User: A helical tyrosine sits amid the nanobody's site on H-NS/StpA-binding protein 2 from Serratia. What surrounds it?

Target: MTSTIDYLMTFRKCSSLDSLEKVYDKLNYSLTDDNEMSNMYRAADHRRAELVSGKLFDLGRVPKSLWAQVL

Starting nanobody: EVQLLESGGGEVQPGGSLRLSCAASGFIFPPHRFSWYRQAPGKQREWVSYISIFGRTDYAESVKGRFTISRDNAKNTLYLQMSSLRAEDTAVYYCAKLKNGGVDYRDPANYDVWGQGTLVTVKP

Expert: That is target Tyr41, on a mostly helical surface mixing Tyr24 and Met37 with acidic Glu21 and Asp25. Numbering is sequential along each chain. Every binding verdict here is computed from predicted structures, with nothing measured.

User: What do P31L and F54I do?

Expert: The mutant is predicted to be deleterious. In the parent sequence, binder Pro31 rests against target Met37 and Tyr41, while binder Phe54 spreads across target Leu20, Glu21, Tyr41, Ala44, Asp45 and Arg48. The mutant cannot be placed reliably, and either edit could be responsible.

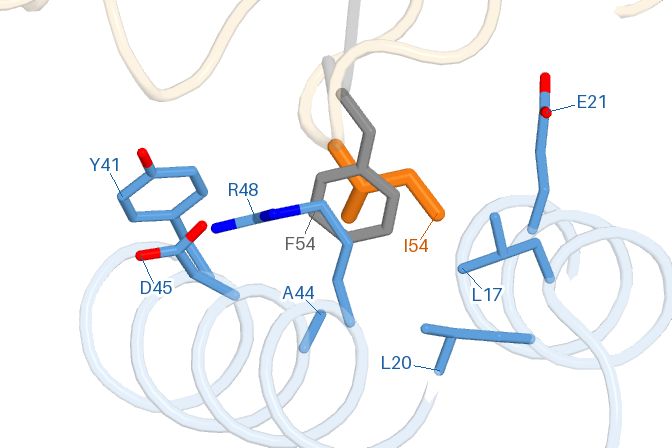
F54I near target Leu20, Tyr41 and Arg48, with the old side chain gray, the new orange and target residues blue. Here and below, any dashes link polar atoms that lie close in one sampled model; some don't hold up in repeat predictions, and the text doesn't count them.

User: And P30V, R33H, F54K and G101L?

Expert: They are predicted to be strongly deleterious, leaving no dependable binding mode. Plausibly, lysine suits Phe54's partly nonpolar patch poorly, and histidine cannot replace binder Arg33's salt bridge to target Asp25.

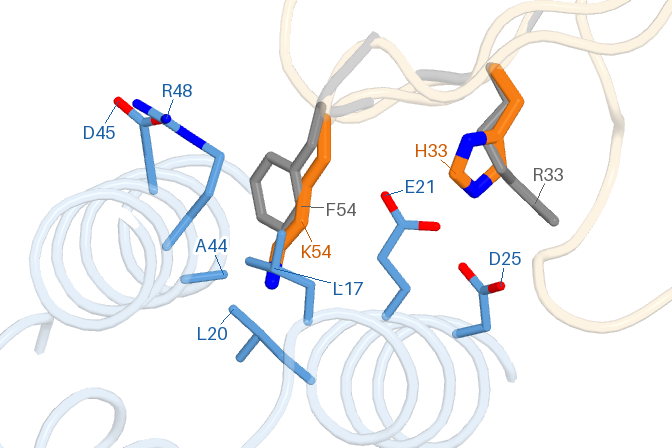
F54K and R33H overlaid on the parent pose, near target Glu21, Asp25 and Arg48.

User: How about H32Y with R56L?

Expert: That pair is predicted to be neutral. Tyrosine keeps histidine's contact with target Met37. Binder Arg56's salt bridge to target Glu21 disappears, as does binder Phe54's contact with target Asp45, without an evident net cost.

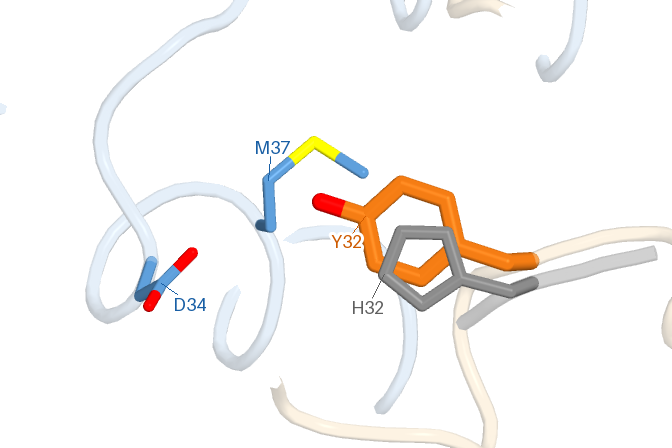
H32Y beside target Asp34 and Met37.

User: What of I28L, F54I, R56L and N100D?

Expert: The prediction is strongly deleterious, with no credible complex. The binder gives up both Phe54's broad ring and Arg56's charge, though no single edit can be blamed.

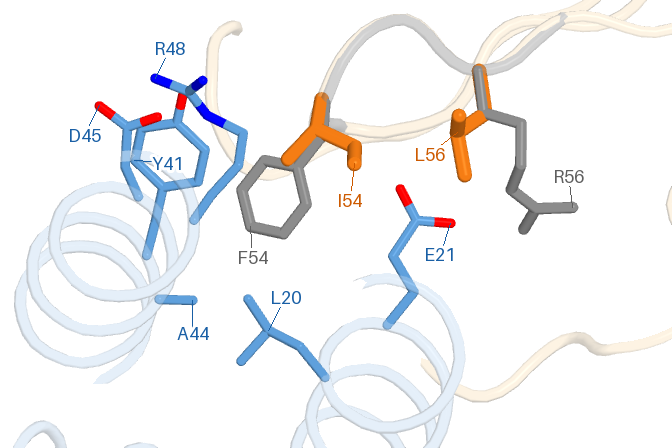
F54I and R56L overlaid on the parent pose, near target Leu20, Glu21 and Arg48.

User: And I28L with L98I?

Expert: This mutant is predicted to be beneficial and becomes the parent sequence. In CDR1, Leu28 keeps isoleucine's contact with target Asp34 and also reaches Ser38. Binder position 98 has no lasting contact either way, so I28L is the likelier contributor, though it is not isolated.

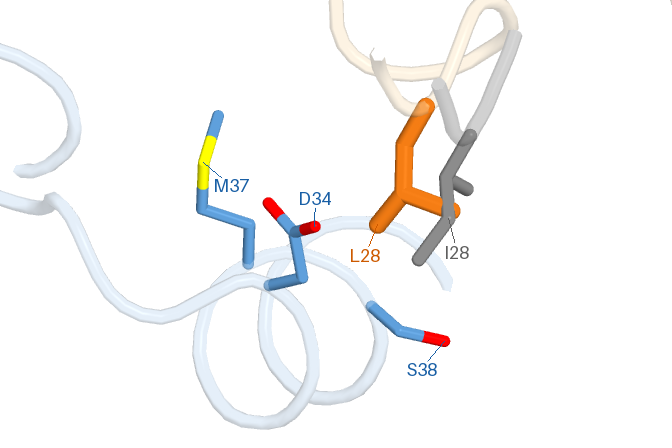
I28L beside target Asp34, Met37 and Ser38.

User: What about P30S, H32M, F54L and N100V?

Expert: Together they are predicted to be strongly deleterious, and the placement becomes uncertain. In the parent sequence, binder Asn100 hydrogen-bonds to target Asn28, which valine's side chain cannot do. Losing the binder's Phe54 ring may also matter.

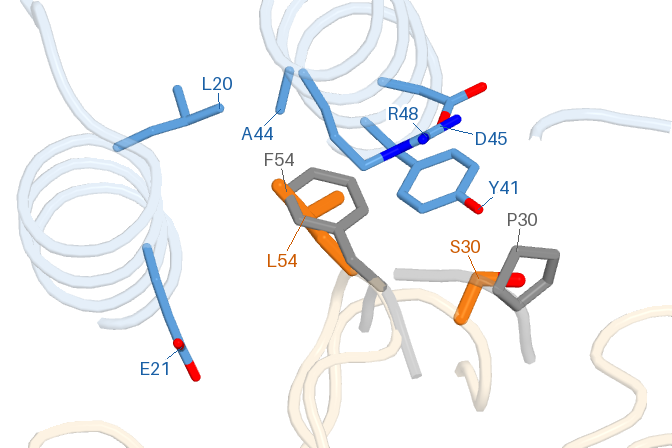
F54L and P30S near target Leu20, Tyr41 and Arg48.

User: How do R56L and G101L fare?

Expert: They are predicted to be strongly deleterious, with no trustworthy pose. Binder Arg56 had paired with target Asp18 and Glu21, while binder Gly101 grazed target Asp25 and Tyr29. Since R56L is tolerated alongside H32Y, bulk at 101 is the stronger suspect, although the backgrounds differ.

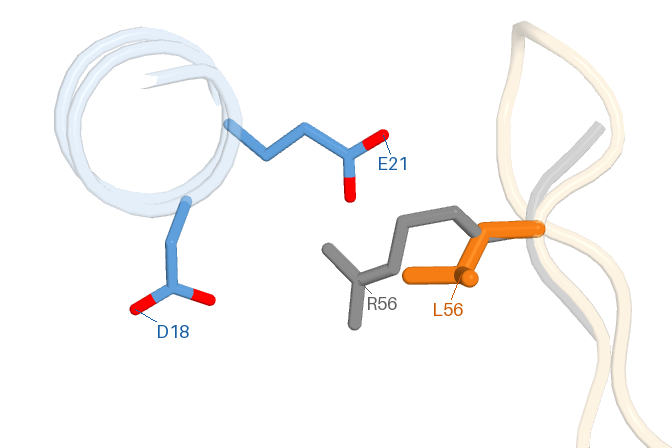
R56L overlaid on the parent pose, beside target Asp18 and Glu21.

User: And P31Y, H32S, S52N and G101L?

Expert: This set is predicted to be strongly deleterious. No convincing complex emerges. Tyrosine may crowd the spot where binder Pro31's backbone hydrogen-bonds to target Tyr24, and asparagine may disturb binder Ser52's bond to target Glu21.

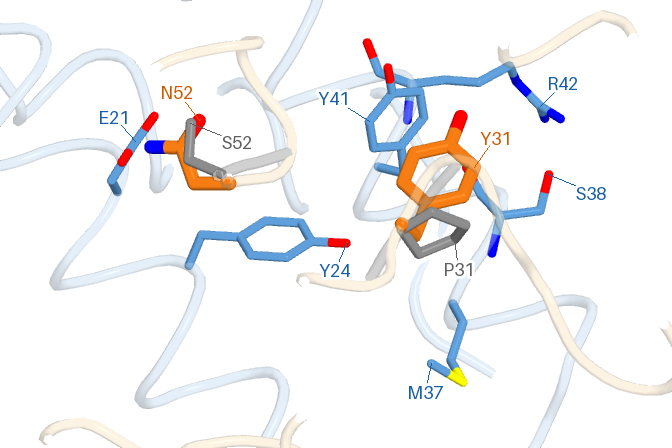
P31Y and S52N overlaid on the parent pose, near target Glu21, Tyr24 and Tyr41.

User: What does G55S do?

Expert: It is predicted to be neutral and is not kept. Neither residue at this CDR2 position steadily touches the target. Binder Asn100 loses contacts with target Asn28 and Tyr29, and why that costs nothing is unclear.

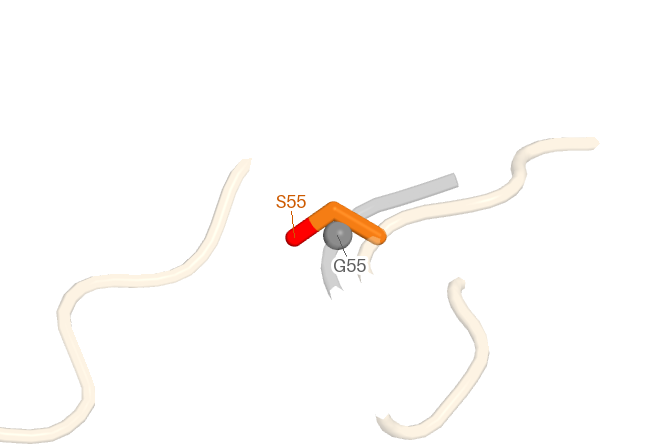
G55S, with no target residue close enough to draw.

User: And H32V?

Expert: That edit alone is predicted to be strongly deleterious. Binder His32 leans on target Met37, whereas the mutant has no reliable placement. Given the earlier tolerance of tyrosine, a flat ring may support CDR1 better than a short, branched side chain.

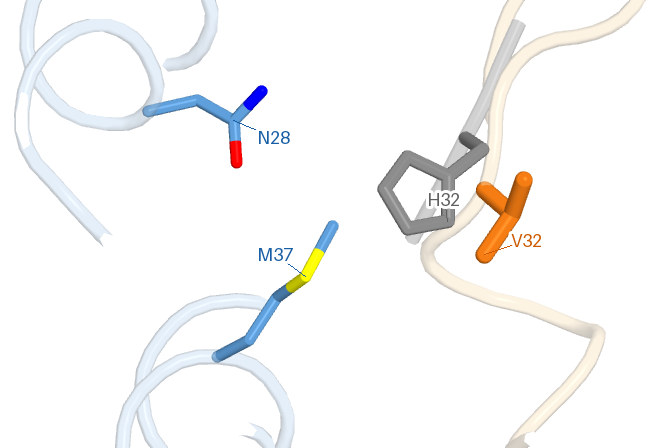
H32V near target Asn28 and Met37.

User: What about P30G, P31A, G102P and Y111V?

Expert: The combination is predicted to be beneficial, and all its edits carry forward. Binder Ala31 preserves proline's contacts, while Gly30 only brushes target Tyr41. In CDR3, Pro102 now meets target Tyr29, Gly101's backbone bonds to target Asn28, and position 111 still has no steady contact. These gains may outweigh losing Leu28's contact with target Asp34, His32's with target Met37 and an Asn100 hydrogen bond, but no edit earns sole credit.

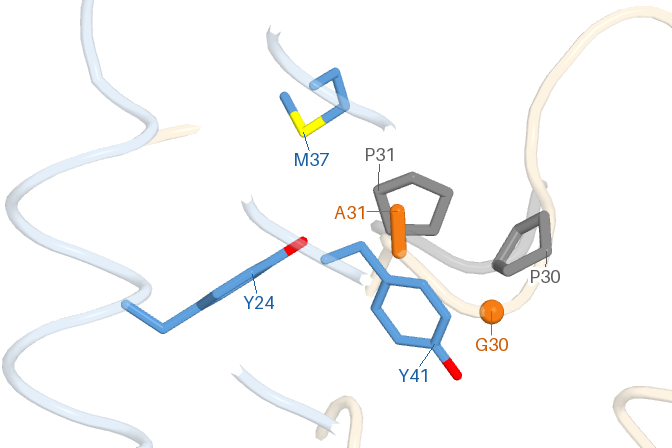
P31A and P30G beside target Tyr24, Met37 and Tyr41.

User: How does A31E fare?

Expert: It is predicted to be strongly deleterious, with no settled pose. Binder Ala31 tucks against target Met37 and Tyr41, where a longer, charged side chain probably fits badly.

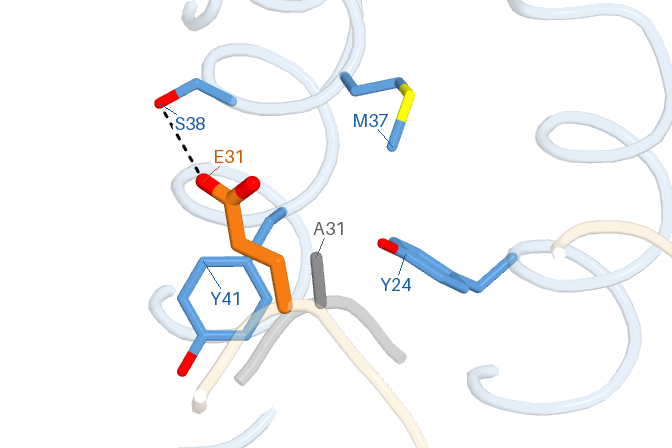
A31E among target Tyr24, Met37 and Tyr41.

User: And R33G, I53V, G55E and G101A?

Expert: The predicted effect is strongly deleterious, and the new contacts cannot be trusted. The binder loses Arg33's charge opposite target Asp25, shortens Ile53 against target Tyr24, and adds an acid near target Glu21. Repulsion may contribute.

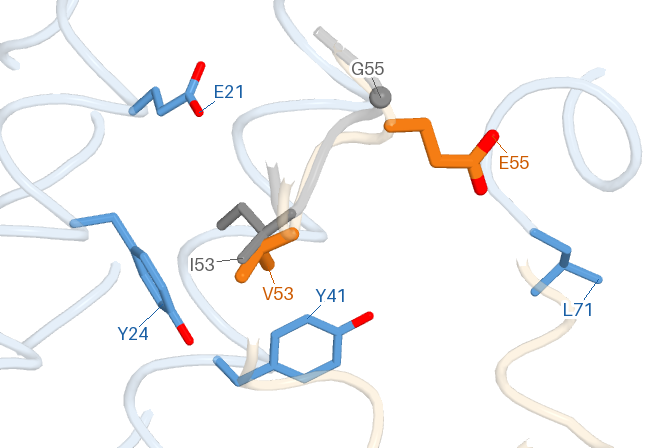
I53V and G55E near target Glu21, Tyr24 and Leu71.

User: What does A31M do?

Expert: Methionine is predicted to be strongly deleterious. Alanine's fit against target Met37 and Tyr41 gives way to an uncertain pose. Because methionine is uncharged, size is probably the problem it shares with glutamate, consistent with the mutants carrying leucine or tyrosine here.

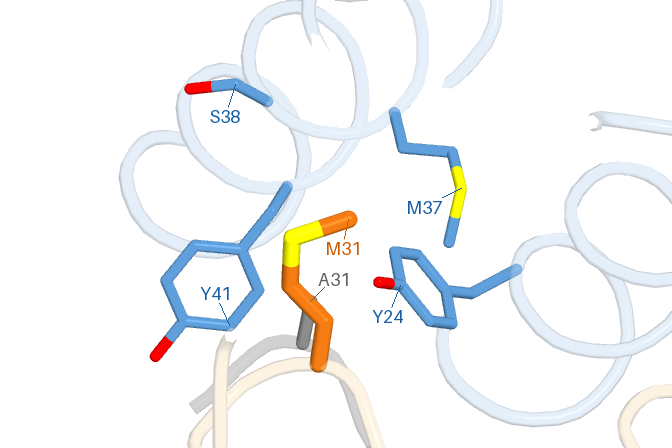
A31M among target Tyr24, Met37 and Tyr41.

User: And G30P?

Expert: This reversion is predicted to be beneficial and joins the parent sequence. Proline rests against target Tyr41, which glycine hardly reaches, and binder Arg56 gains packing against target Glu21. The ring probably supplies nonpolar surface and stiffens CDR1. A favorable combination can thus contain an edit worth undoing.

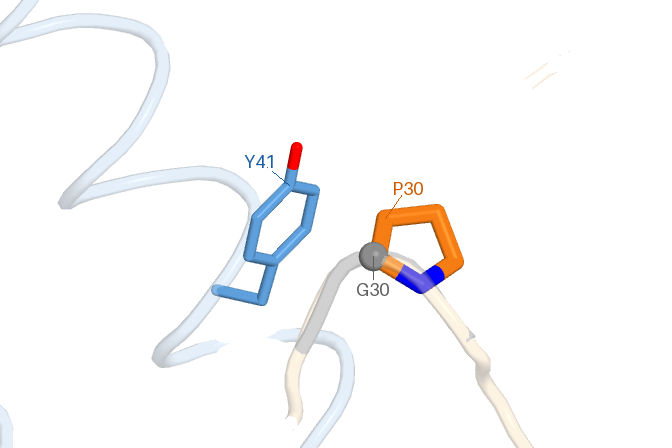
G30P beside target Tyr41.

User: What about N100H with G101L?

Expert: The pair is predicted to be strongly deleterious, leaving the binding mode unresolved. Both original binder residues hydrogen-bond to target Asn28, and larger replacements may prevent that close approach. Every mutant carrying G101L fares badly, though always alongside other edits.

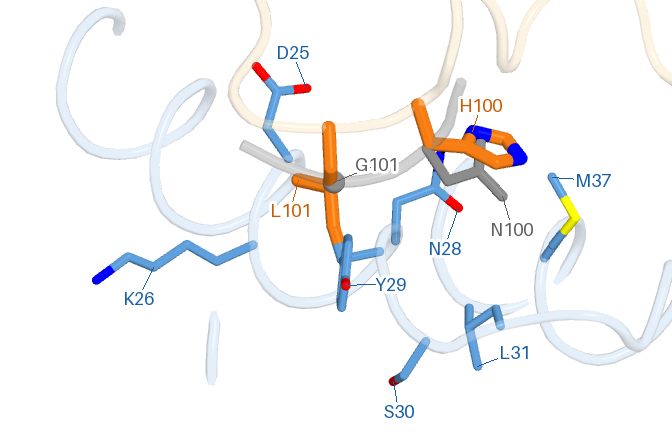
N100H and G101L near target Asp25, Asn28 and Tyr29.

User: And A31P, R33K, N100T and D107N?

Expert: This mutant is predicted to be strongly deleterious. Binder Pro31 keeps alanine's contacts, Lys33 retains the salt bridge to target Asp25 without arginine's packing, and position 107 makes no lasting contact. Binder Thr100 still touches target Asn28 but loses asparagine's hydrogen bond and its contact with target Tyr29. The binder's Gly101 bond and Arg56 packing also vanish. A loosened CDR3 is a plausible cause.

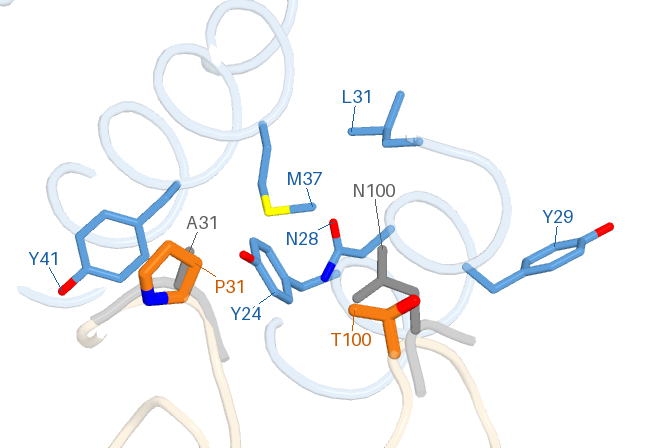
A31P and N100T near target Tyr24, Asn28, Tyr29 and Tyr41.

User: Which design is best overall?

Expert: The one carrying I28L, P31A, L98I, G102P and Y111V. It is predicted to bind far better than the start, with moderate confidence in the modelled interface.

Final sequence: EVQLLESGGGEVQPGGSLRLSCAASGFLFPAHRFSWYRQAPGKQREWVSYISIFGRTDYAESVKGRFTISRDNAKNTLYLQMSSLRAEDTAVYYCAKIKNGPVDYRDPANVDVWGQGTLVTVKP

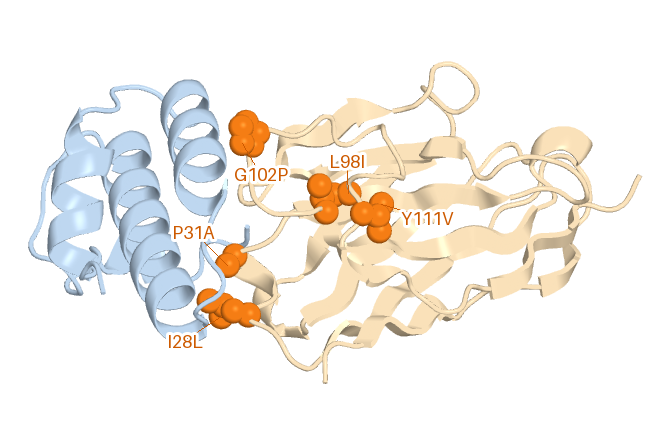
The final complex, with the target pale blue, the binder pale orange and side chains differing from the start as orange spheres.

User: What does this target want from a binder?

Expert: In CDR1, the predictions favor proline at 30 against target Tyr41 and a compact residue at 31, beside target Met37 with its backbone bonded to target Tyr24. Leucine at 28 reaches target Ser38, and arginine at 33 pairs with target Asp25.

In CDR2, they favor keeping nonpolar Ile53 against target Tyr24 and aromatic Phe54 across target Leu20, Ala44 and Arg48, though neither is edited alone. Binder Ser52 and Arg56 complement target Glu21, with that arginine apparently replaceable in one background. In CDR3, they favor Asn100 and Gly101, both bonded to target Asn28.

They most clearly disfavor long side chains at binder position 31 and valine at 32. Combined edits also suggest avoiding bulk at 101 and loss of the ring at 54.